The chemical problem at this site was how to grip a surface that offered little nonpolar bulk. The target, an XRE family transcriptional regulator from Gammaproteobacteria, presented alanines, a small leucine and valine patch and exposed backbone, all ringed by flexible, charged side chains. The binder was a 121-residue nanobody.

Target sequence: MHPADIKAALEKANSNQLEIARLCKVSDSCVNHIIYGRSTSRRIADVIAAKTGLPLSQLWPGRYEKTPRQAA

Starting nanobody: QVQLQESGGGLVQAGGSLRLSCTYSGQTSSIFTMGWFRQAPGKERETVATIIGDNDYAQYADAVKGRFTISRDNAKDTVYLEMNSLKPEDTAVYYCASYSITPGGTLRSNWGQGTQVTVSS

The predicted pose of the binder on its target:
Amino acid sequence: MHPADIKAALEKANSNQLEIARLCKVSDSCVNHIIYGRSTSRRIADVIAAKTGLPLSQLWPGRYEKTPRQAA
Amino acid sequence: QVQLQESGGGLVQAGGSLRLSCTYSGQTSSIFTMGWFRQAPGKERETVATIIGDNDYAQYADAVKGRFTISRDNAKDTVYLEMNSLKPEDTAVYYCASYSITPGGTLRSNWGQGTQVTVSS
Repeated sequence: MHPADIKAALEKANSNQLEIARLCKVSDSCVNHIIYGRSTSRRIADVIAAKTGLPLSQLWPGRYEKTPRQAA
Repeated sequence: QVQLQESGGGLVQAGGSLRLSCTYSGQTSSIFTMGWFRQAPGKERETVATIIGDNDYAQYADAVKGRFTISRDNAKDTVYLEMNSLKPEDTAVYYCASYSITPGGTLRSNWGQGTQVTVSS
């Protein structure tokens, strides 16, 4: 998904990059890097997915598809 | 904690309609998204519809667009799923879920026990 479209999805849900940064306790530039796919954070990505109602596979294809080995 | 209770499931003929309700209580002030999910036998749980934020922005799975409507009544602390033009493939256990954020900035989800919806031909 293009970064501009991710930002637009946040705006449609009455949210934005600054709100994601506040909720996740990180800097605005950290969230920007996640949106642009320049770095990864499952914790931040999960919040964006919940805020947009879109799955991670649509937002960032191929980035978050590995499931950790089950610990139990 | 957040408590969720689904109701309104049952048996309905194909082409029929059904309305699911999900009441929520407890530490609800931090909830920012609620949704309906479903799981059919032998399949993975899938998103059906979500309702997001203070403007009640709705998202739908492609399979239910134009047939299902999610809505919220904040006065009753209840989220609804209006299901129309039901098909046998809509047969599943339907779960209500809420999403909130922890003080540490991590996503938290809470789930109801589920309600069975069965659509006969």

Numbering runs sequentially along each chain and follows no antibody scheme. Every structure and every effect on binding here was computed, and none was measured.

In the starting model, the nanobody's CDR1 lay against the target's helical A50 and K51. CDR2 reached target residues K12 to N14 and K51 to G53, while CDR3 covered L23, R43, D46, V47 and A50. Each step edited the nanobody and was compared with the reference, meaning the best design up to that point.

## Step 1: position 55

In silico, N55→V sharply lowered affinity, and it was discarded. This CDR2 asparagine had only grazed the target's K12, A13 and N14, yet with valine the complex could not be modelled reliably. Such light contact hardly explains the loss, though a β-branched residue may have strained a turn that asparagine accommodated.

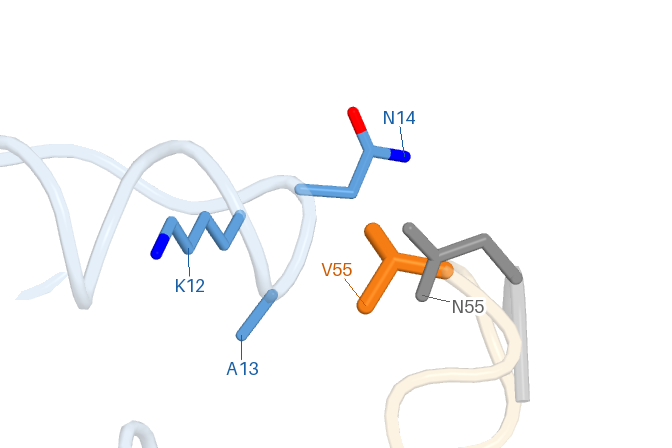
N55→V near target K12, A13 and N14, with the variant laid onto the earlier pose; in close-ups the old side chain is gray, the new one orange and the target blue. Dashes in these pictures mark polar contacts in a single prediction; the discussion ignores those that don't recur across predictions.

## Step 2: positions 101 and 105

The computed verdict on I101→G/G105→E was strongly detrimental, with no dependable binding pose. In CDR3, I101 had covered the target's L23 and V47, and the G105 backbone had hydrogen-bonded to target R43. Stripping the nonpolar side chain or stiffening the glycine position could each have been responsible.

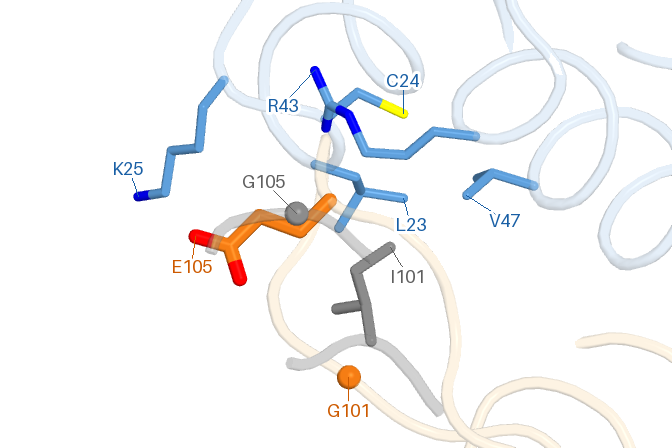
I101→G/G105→E laid onto the earlier pose, with target L23, V47 and R43.

## Step 3: positions 57 and 104

The Y57→F/G104→A variant, set against the reference, was a weaker predicted binder. The CDR2 ring still rested on the target's K12 and A13 without its hydroxyl. Position 104 in CDR3 still brushed target K25 and R43, though no longer C24. These small differences did not identify a cause.

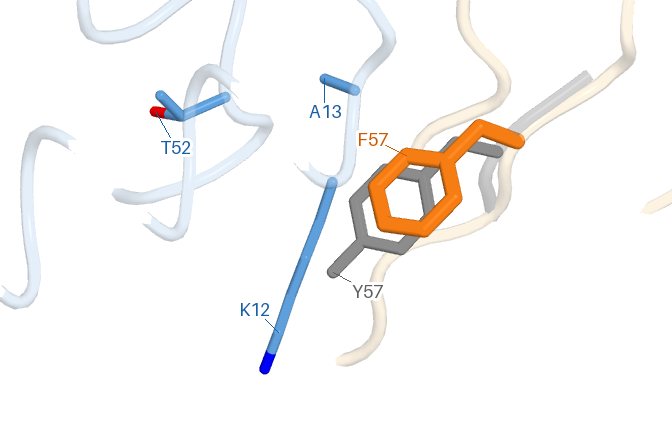
Y57→F beside target K12, A13 and T52.

## Step 4: position 52

The way I read the models, I52→T was a gain for binding, and it became the reference. The CDR2 isoleucine had leaned on the target's K51 and T52, whereas threonine sat between target A13 and K51. Nanobody N55 settled against target N14, while nanobody Q59 lost its hydrogen bond to the backbone of target T52. I infer that a smaller, more polar side chain suited this spot.

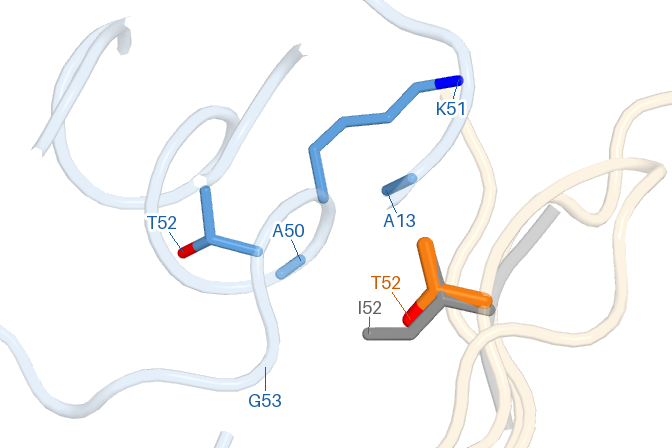
I52→T among target A13, K51 and T52.

## Step 5: positions 33 and 106

T33→N/T106→N was predicted to cut affinity severely, and no trustworthy pose emerged. In the reference, T33 of CDR1 hydrogen-bonded to the backbone of target A50, and T106 of CDR3 lay against target R43. Asparagine is also polar but places its bonding groups farther out. This step could not separate the two edits.

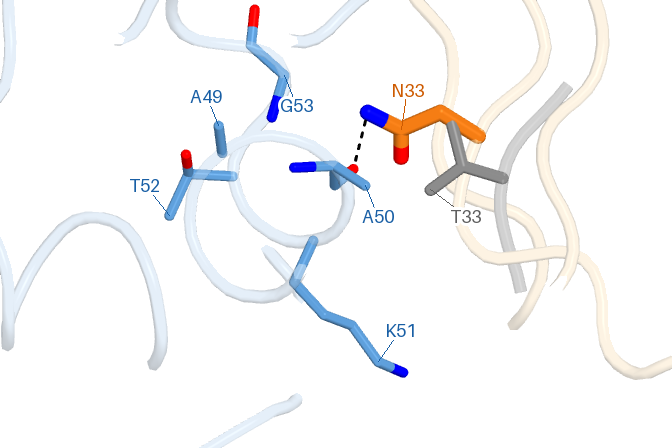
T33→N near target A50, K51 and G53.

## Step 6: positions 53 and 101

G53→L/I101→V came out as beneficial in the calculation, and both edits joined the reference. The CDR2 glycine had skimmed target A13, but leucine found no consistent partner. Valine, one carbon shorter than isoleucine, still covered the target's L23 and V47. Nanobody D54 gained packing against target N14 as N55 lost it, and the nanobody's T52 and T106 eased away from target K51 and R43, respectively. The loops may have reseated, but neither edit can be credited alone.

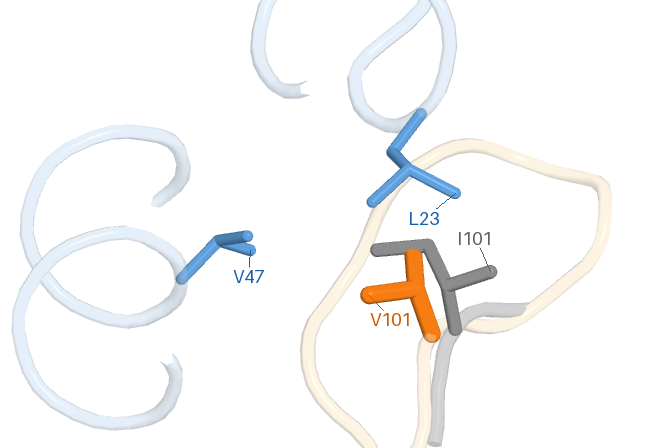
I101→V against target L23 and V47.

## Step 7: positions 33 and 102

Beside the new reference, T33→N/T102→D was a far weaker binder in the model. N33 kept the hydrogen bond to the target's A50 backbone, and CDR3 position 102 had no lasting contact before or after. Nanobody T50 left target G53, and nanobody N55 returned to target N14. Those shifts seemed too small to explain the drop.

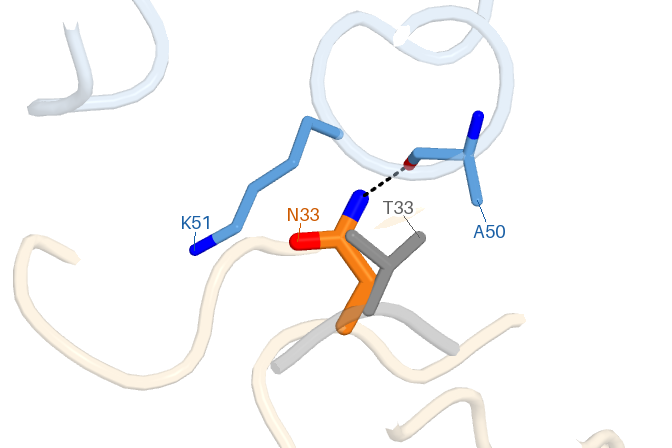
T33→N with target A50 and K51.

## Step 8: position 33

Taken alone, T33→N was a predicted loss for binding. Asparagine bonded to the backbone of both target A50 and K51, and nanobody N55 again met target N14. However, nanobody T50 lost target G53 and nanobody Y57 lost target A13. The longer side chain perhaps made its extra bond at the expense of the neighbouring CDR2's fit.

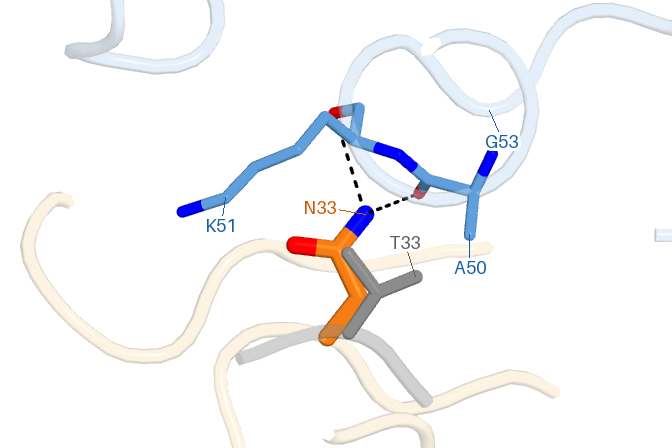
T33→N alongside target A50, K51 and G53.

## Step 9: position 106

In silico, T106→F left affinity essentially unchanged, so the reference stood. Threonine had been only just within reach of target R43, and phenylalanine lay properly against it. Aromatic rings often pair well with arginine, but this contact brought no evident benefit, possibly because it sat at the rim.

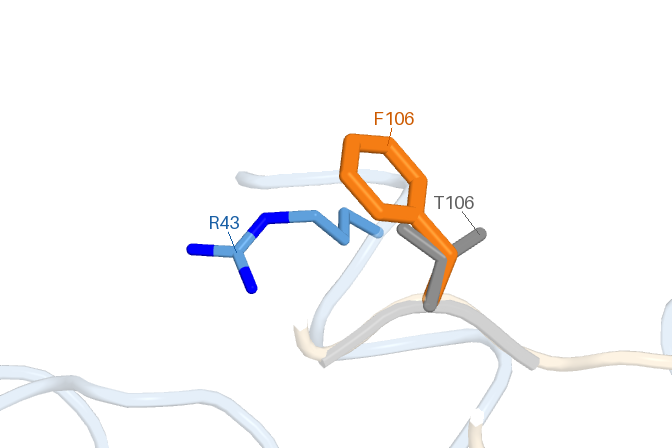
T106→F next to target R43.

## Step 10: positions 33 and 106

T33→N/T106→N, now made on the current reference, was computed to be highly detrimental. This time there was a pose, with N33 bonded to the target's A50 backbone and N106 resting on target R43. Nanobody Y57 again slipped off target A13. The contacts did not show why the pair fared worse than T33→N alone.

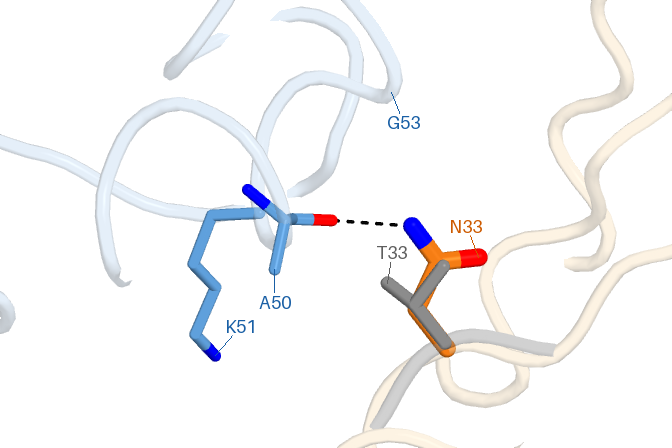
T33→N facing target A50, K51 and G53.

## Step 11: position 32

The F32→W variant was expected to bind much more weakly than the reference. Both rings lay on the target's A50 and K51, so no lost contact accounted for it. My inference is that this shallow helical surface suited phenylalanine's shape, and that the larger indole fitted awkwardly between it and CDR1.

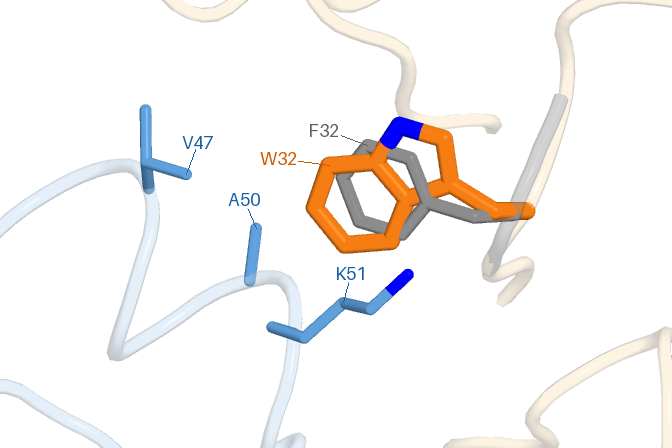
F32→W by target V47, A50 and K51.

## Step 12: positions 32 and 104

As I read the prediction, F32→L/G104→E was a heavy loss for binding. Leucine gave up the ring's seat on the target's A50 and K51 and merely grazed L23 and K51. Glutamate, like glycine, only brushed target K25 and R43, forming no salt bridge. Losing the flat ring is a plausible cause, but the glycine edit may have contributed.

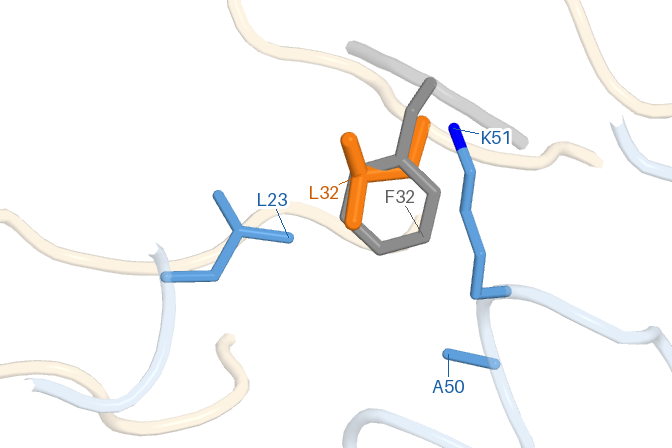
F32→L near target L23, A50 and K51.

## Step 13: position 106

By calculation, T106→N alone did not appreciably alter affinity, and it was not kept. Asparagine made fuller contact with target R43 than threonine had, and nanobody W111 touched A71 in the target's tail. With an amide and a ring both neutral here, closer contact with R43 from this position appeared to be worth little.

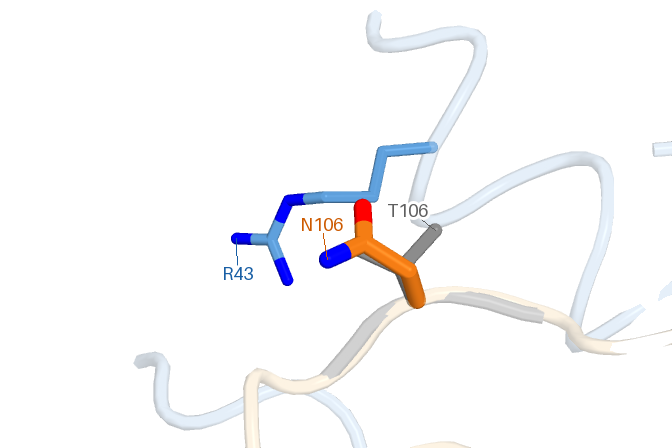
T106→N beside target R43.

## Step 14: positions 99 and 106

The modelled verdict on Y99→V/T106→G was severely detrimental, and the nanobody could not be placed with confidence. Y99 of CDR3 had covered target A50, while T106 had only skirted target R43. Valine's short reach is the likelier explanation, although glycine could also have loosened the loop.

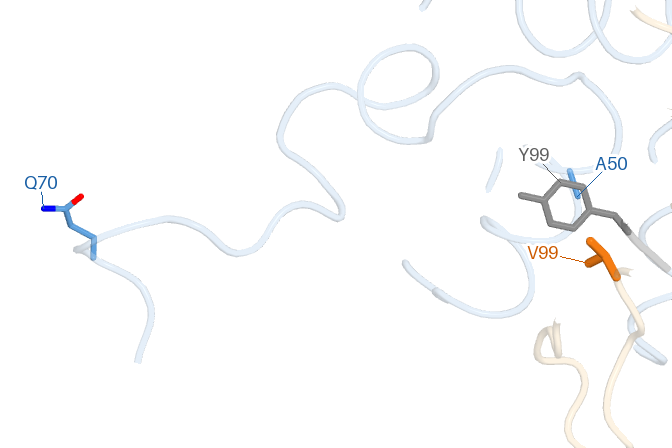
Y99→V with target A50 and Q70.

## Step 15: positions 33 and 52

Against the reference, T33→R/T52→Y was a far poorer predicted binder, with no credible pose. The nanobody's T33 had bonded to the target's A50 backbone, and its T52 had touched target A13. Both replacements were much larger, so I suspect crowding, with arginine also bringing positive charge near target K51.

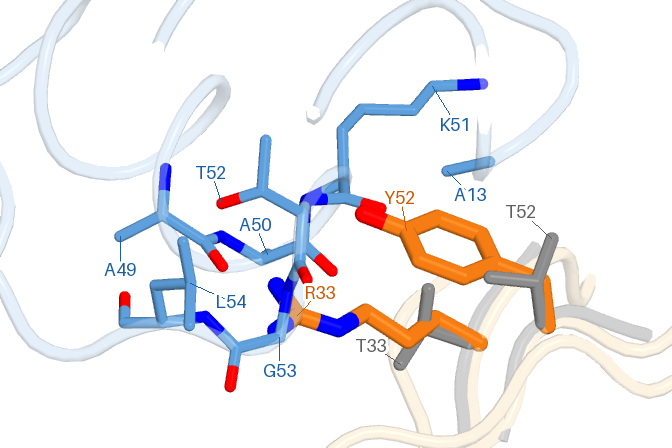
T33→R/T52→Y laid onto the earlier pose, with target A13, A50 and K51.

## Step 16: position 99

On my reading of the model, Y99→L was a loss for binding. Leucine still touched target A50, but nanobody T52 lost target A13. A nonpolar side chain was evidently not enough, and the broad ring may have helped set the nanobody's angle against the helix.

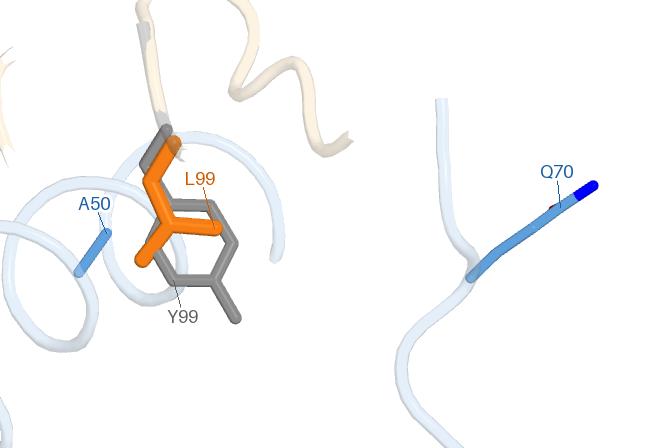
Y99→L near target A50 and Q70.

## Step 17: positions 52 and 105

In silico, T52→Y/G105→A greatly reduced affinity and left the pose unresolved. Tyrosine may have crowded target A13, where threonine had fitted. Alanine may have disfavored the backbone shape through which G105 bonded to target R43. Each position had now featured in two large losses, but always with a companion edit.

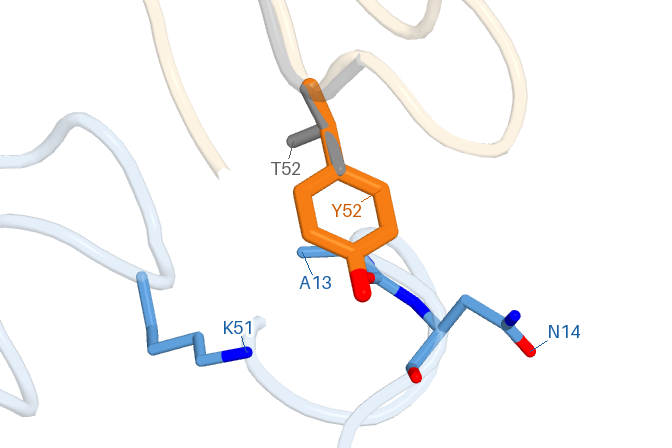
T52→Y laid onto the earlier pose, with target A13, N14 and K51.

## Step 18: positions 57 and 99

Y57→H/Y99→N was computed to be very detrimental. Histidine stayed on the target's K12 and A13 and added a bond to the K12 backbone. N99 kept target A50 and bonded to the backbone of the terminal A72, which nanobody F37 also touched.

Meanwhile the nanobody's T33, T50 and T52 lost target A50, G53 and A13, respectively. Nanobody N55 met target N14, and nanobody D54 came close to the like-charged target E19. The binder seemed to have traded central contacts for a probably mobile tail.

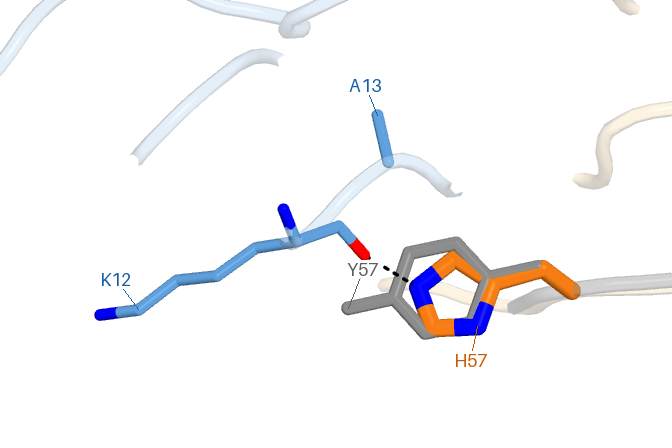
Y57→H with target K12 and A13, the old binder laid onto the new pose.

## Step 19: position 52

The T52→N variant was predicted to bind about as well as the reference, which was retained. Asparagine kept the contact with target A13 and added a hydrogen bond to its backbone, while nanobody Y57 lost that same alanine. The gain and loss may have cancelled, consistent with a position suited to small polar residues.

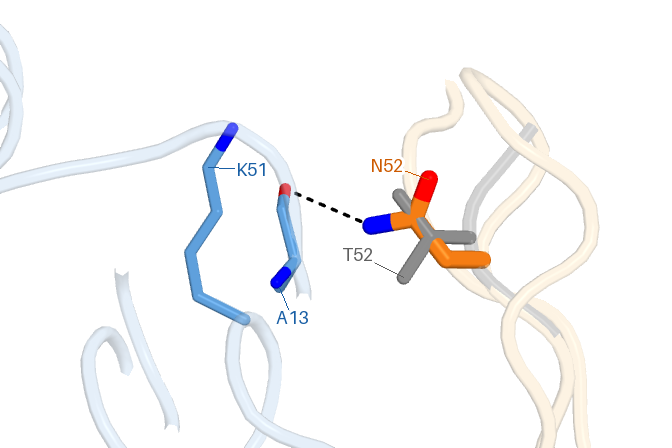
T52→N with target A13 and K51.

## The resulting design

The best design was the reference from step 6, carrying I52→T/G53→L/I101→V. It had a confidently modelled interface and was predicted to bind far better than the start.

Final nanobody: QVQLQESGGGLVQAGGSLRLSCTYSGQTSSIFTMGWFRQAPGKERETVATITLDNDYAQYADAVKGRFTISRDNAKDTVYLEMNSLKPEDTAVYYCASYSVTPGGTLRSNWGQGTQVTVSS

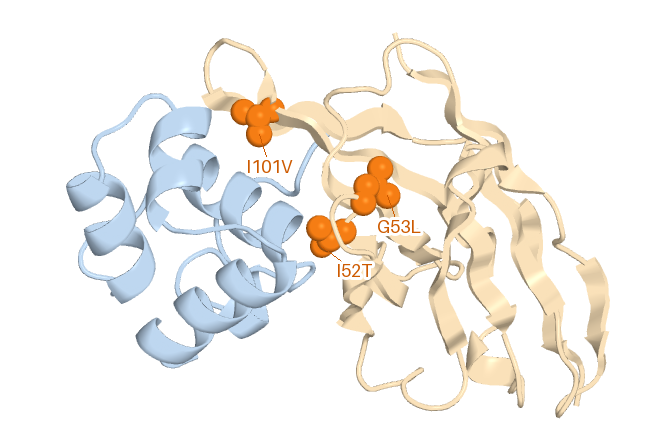
The whole final complex, with the target pale blue, the binder pale orange and side chains that differ from the start as orange spheres.

The predictions favored a close fit around the target's A50, with the nanobody's F32 and Y99 rings covering it, L107 spanning it and target D46, and T33 bonding to its backbone. Single edits supported phenylalanine at 32, threonine at 33 and tyrosine at 99. Elsewhere in CDR3, the favored design had valine at 101 on the target's L23 and V47, and glycine at 105 bonding to target R43.

In CDR2, the models preferred a small polar residue at 52, threonine or asparagine, beside target A13. They also preferred asparagine over valine at 55, and in the final model N55 bonded to the target's K12 backbone. The rest of the loop supplied Y57 against target K12 and A13, D54 bonded to target N14, T50 against target G53, and Q59 again bonded to the backbone of target T52. Leucine at nanobody position 53 belonged to the best design without any steady contact.

The predictions argued against enlarging F32, lengthening T33 or removing the ring at 99. Bulk at 52 and replacement of glycine 104 or 105 also fared badly, though only in paired edits. Position 106 tolerated single changes without gain, and extra hydrogen bonds brought no predicted benefit when existing packing was lost alongside them.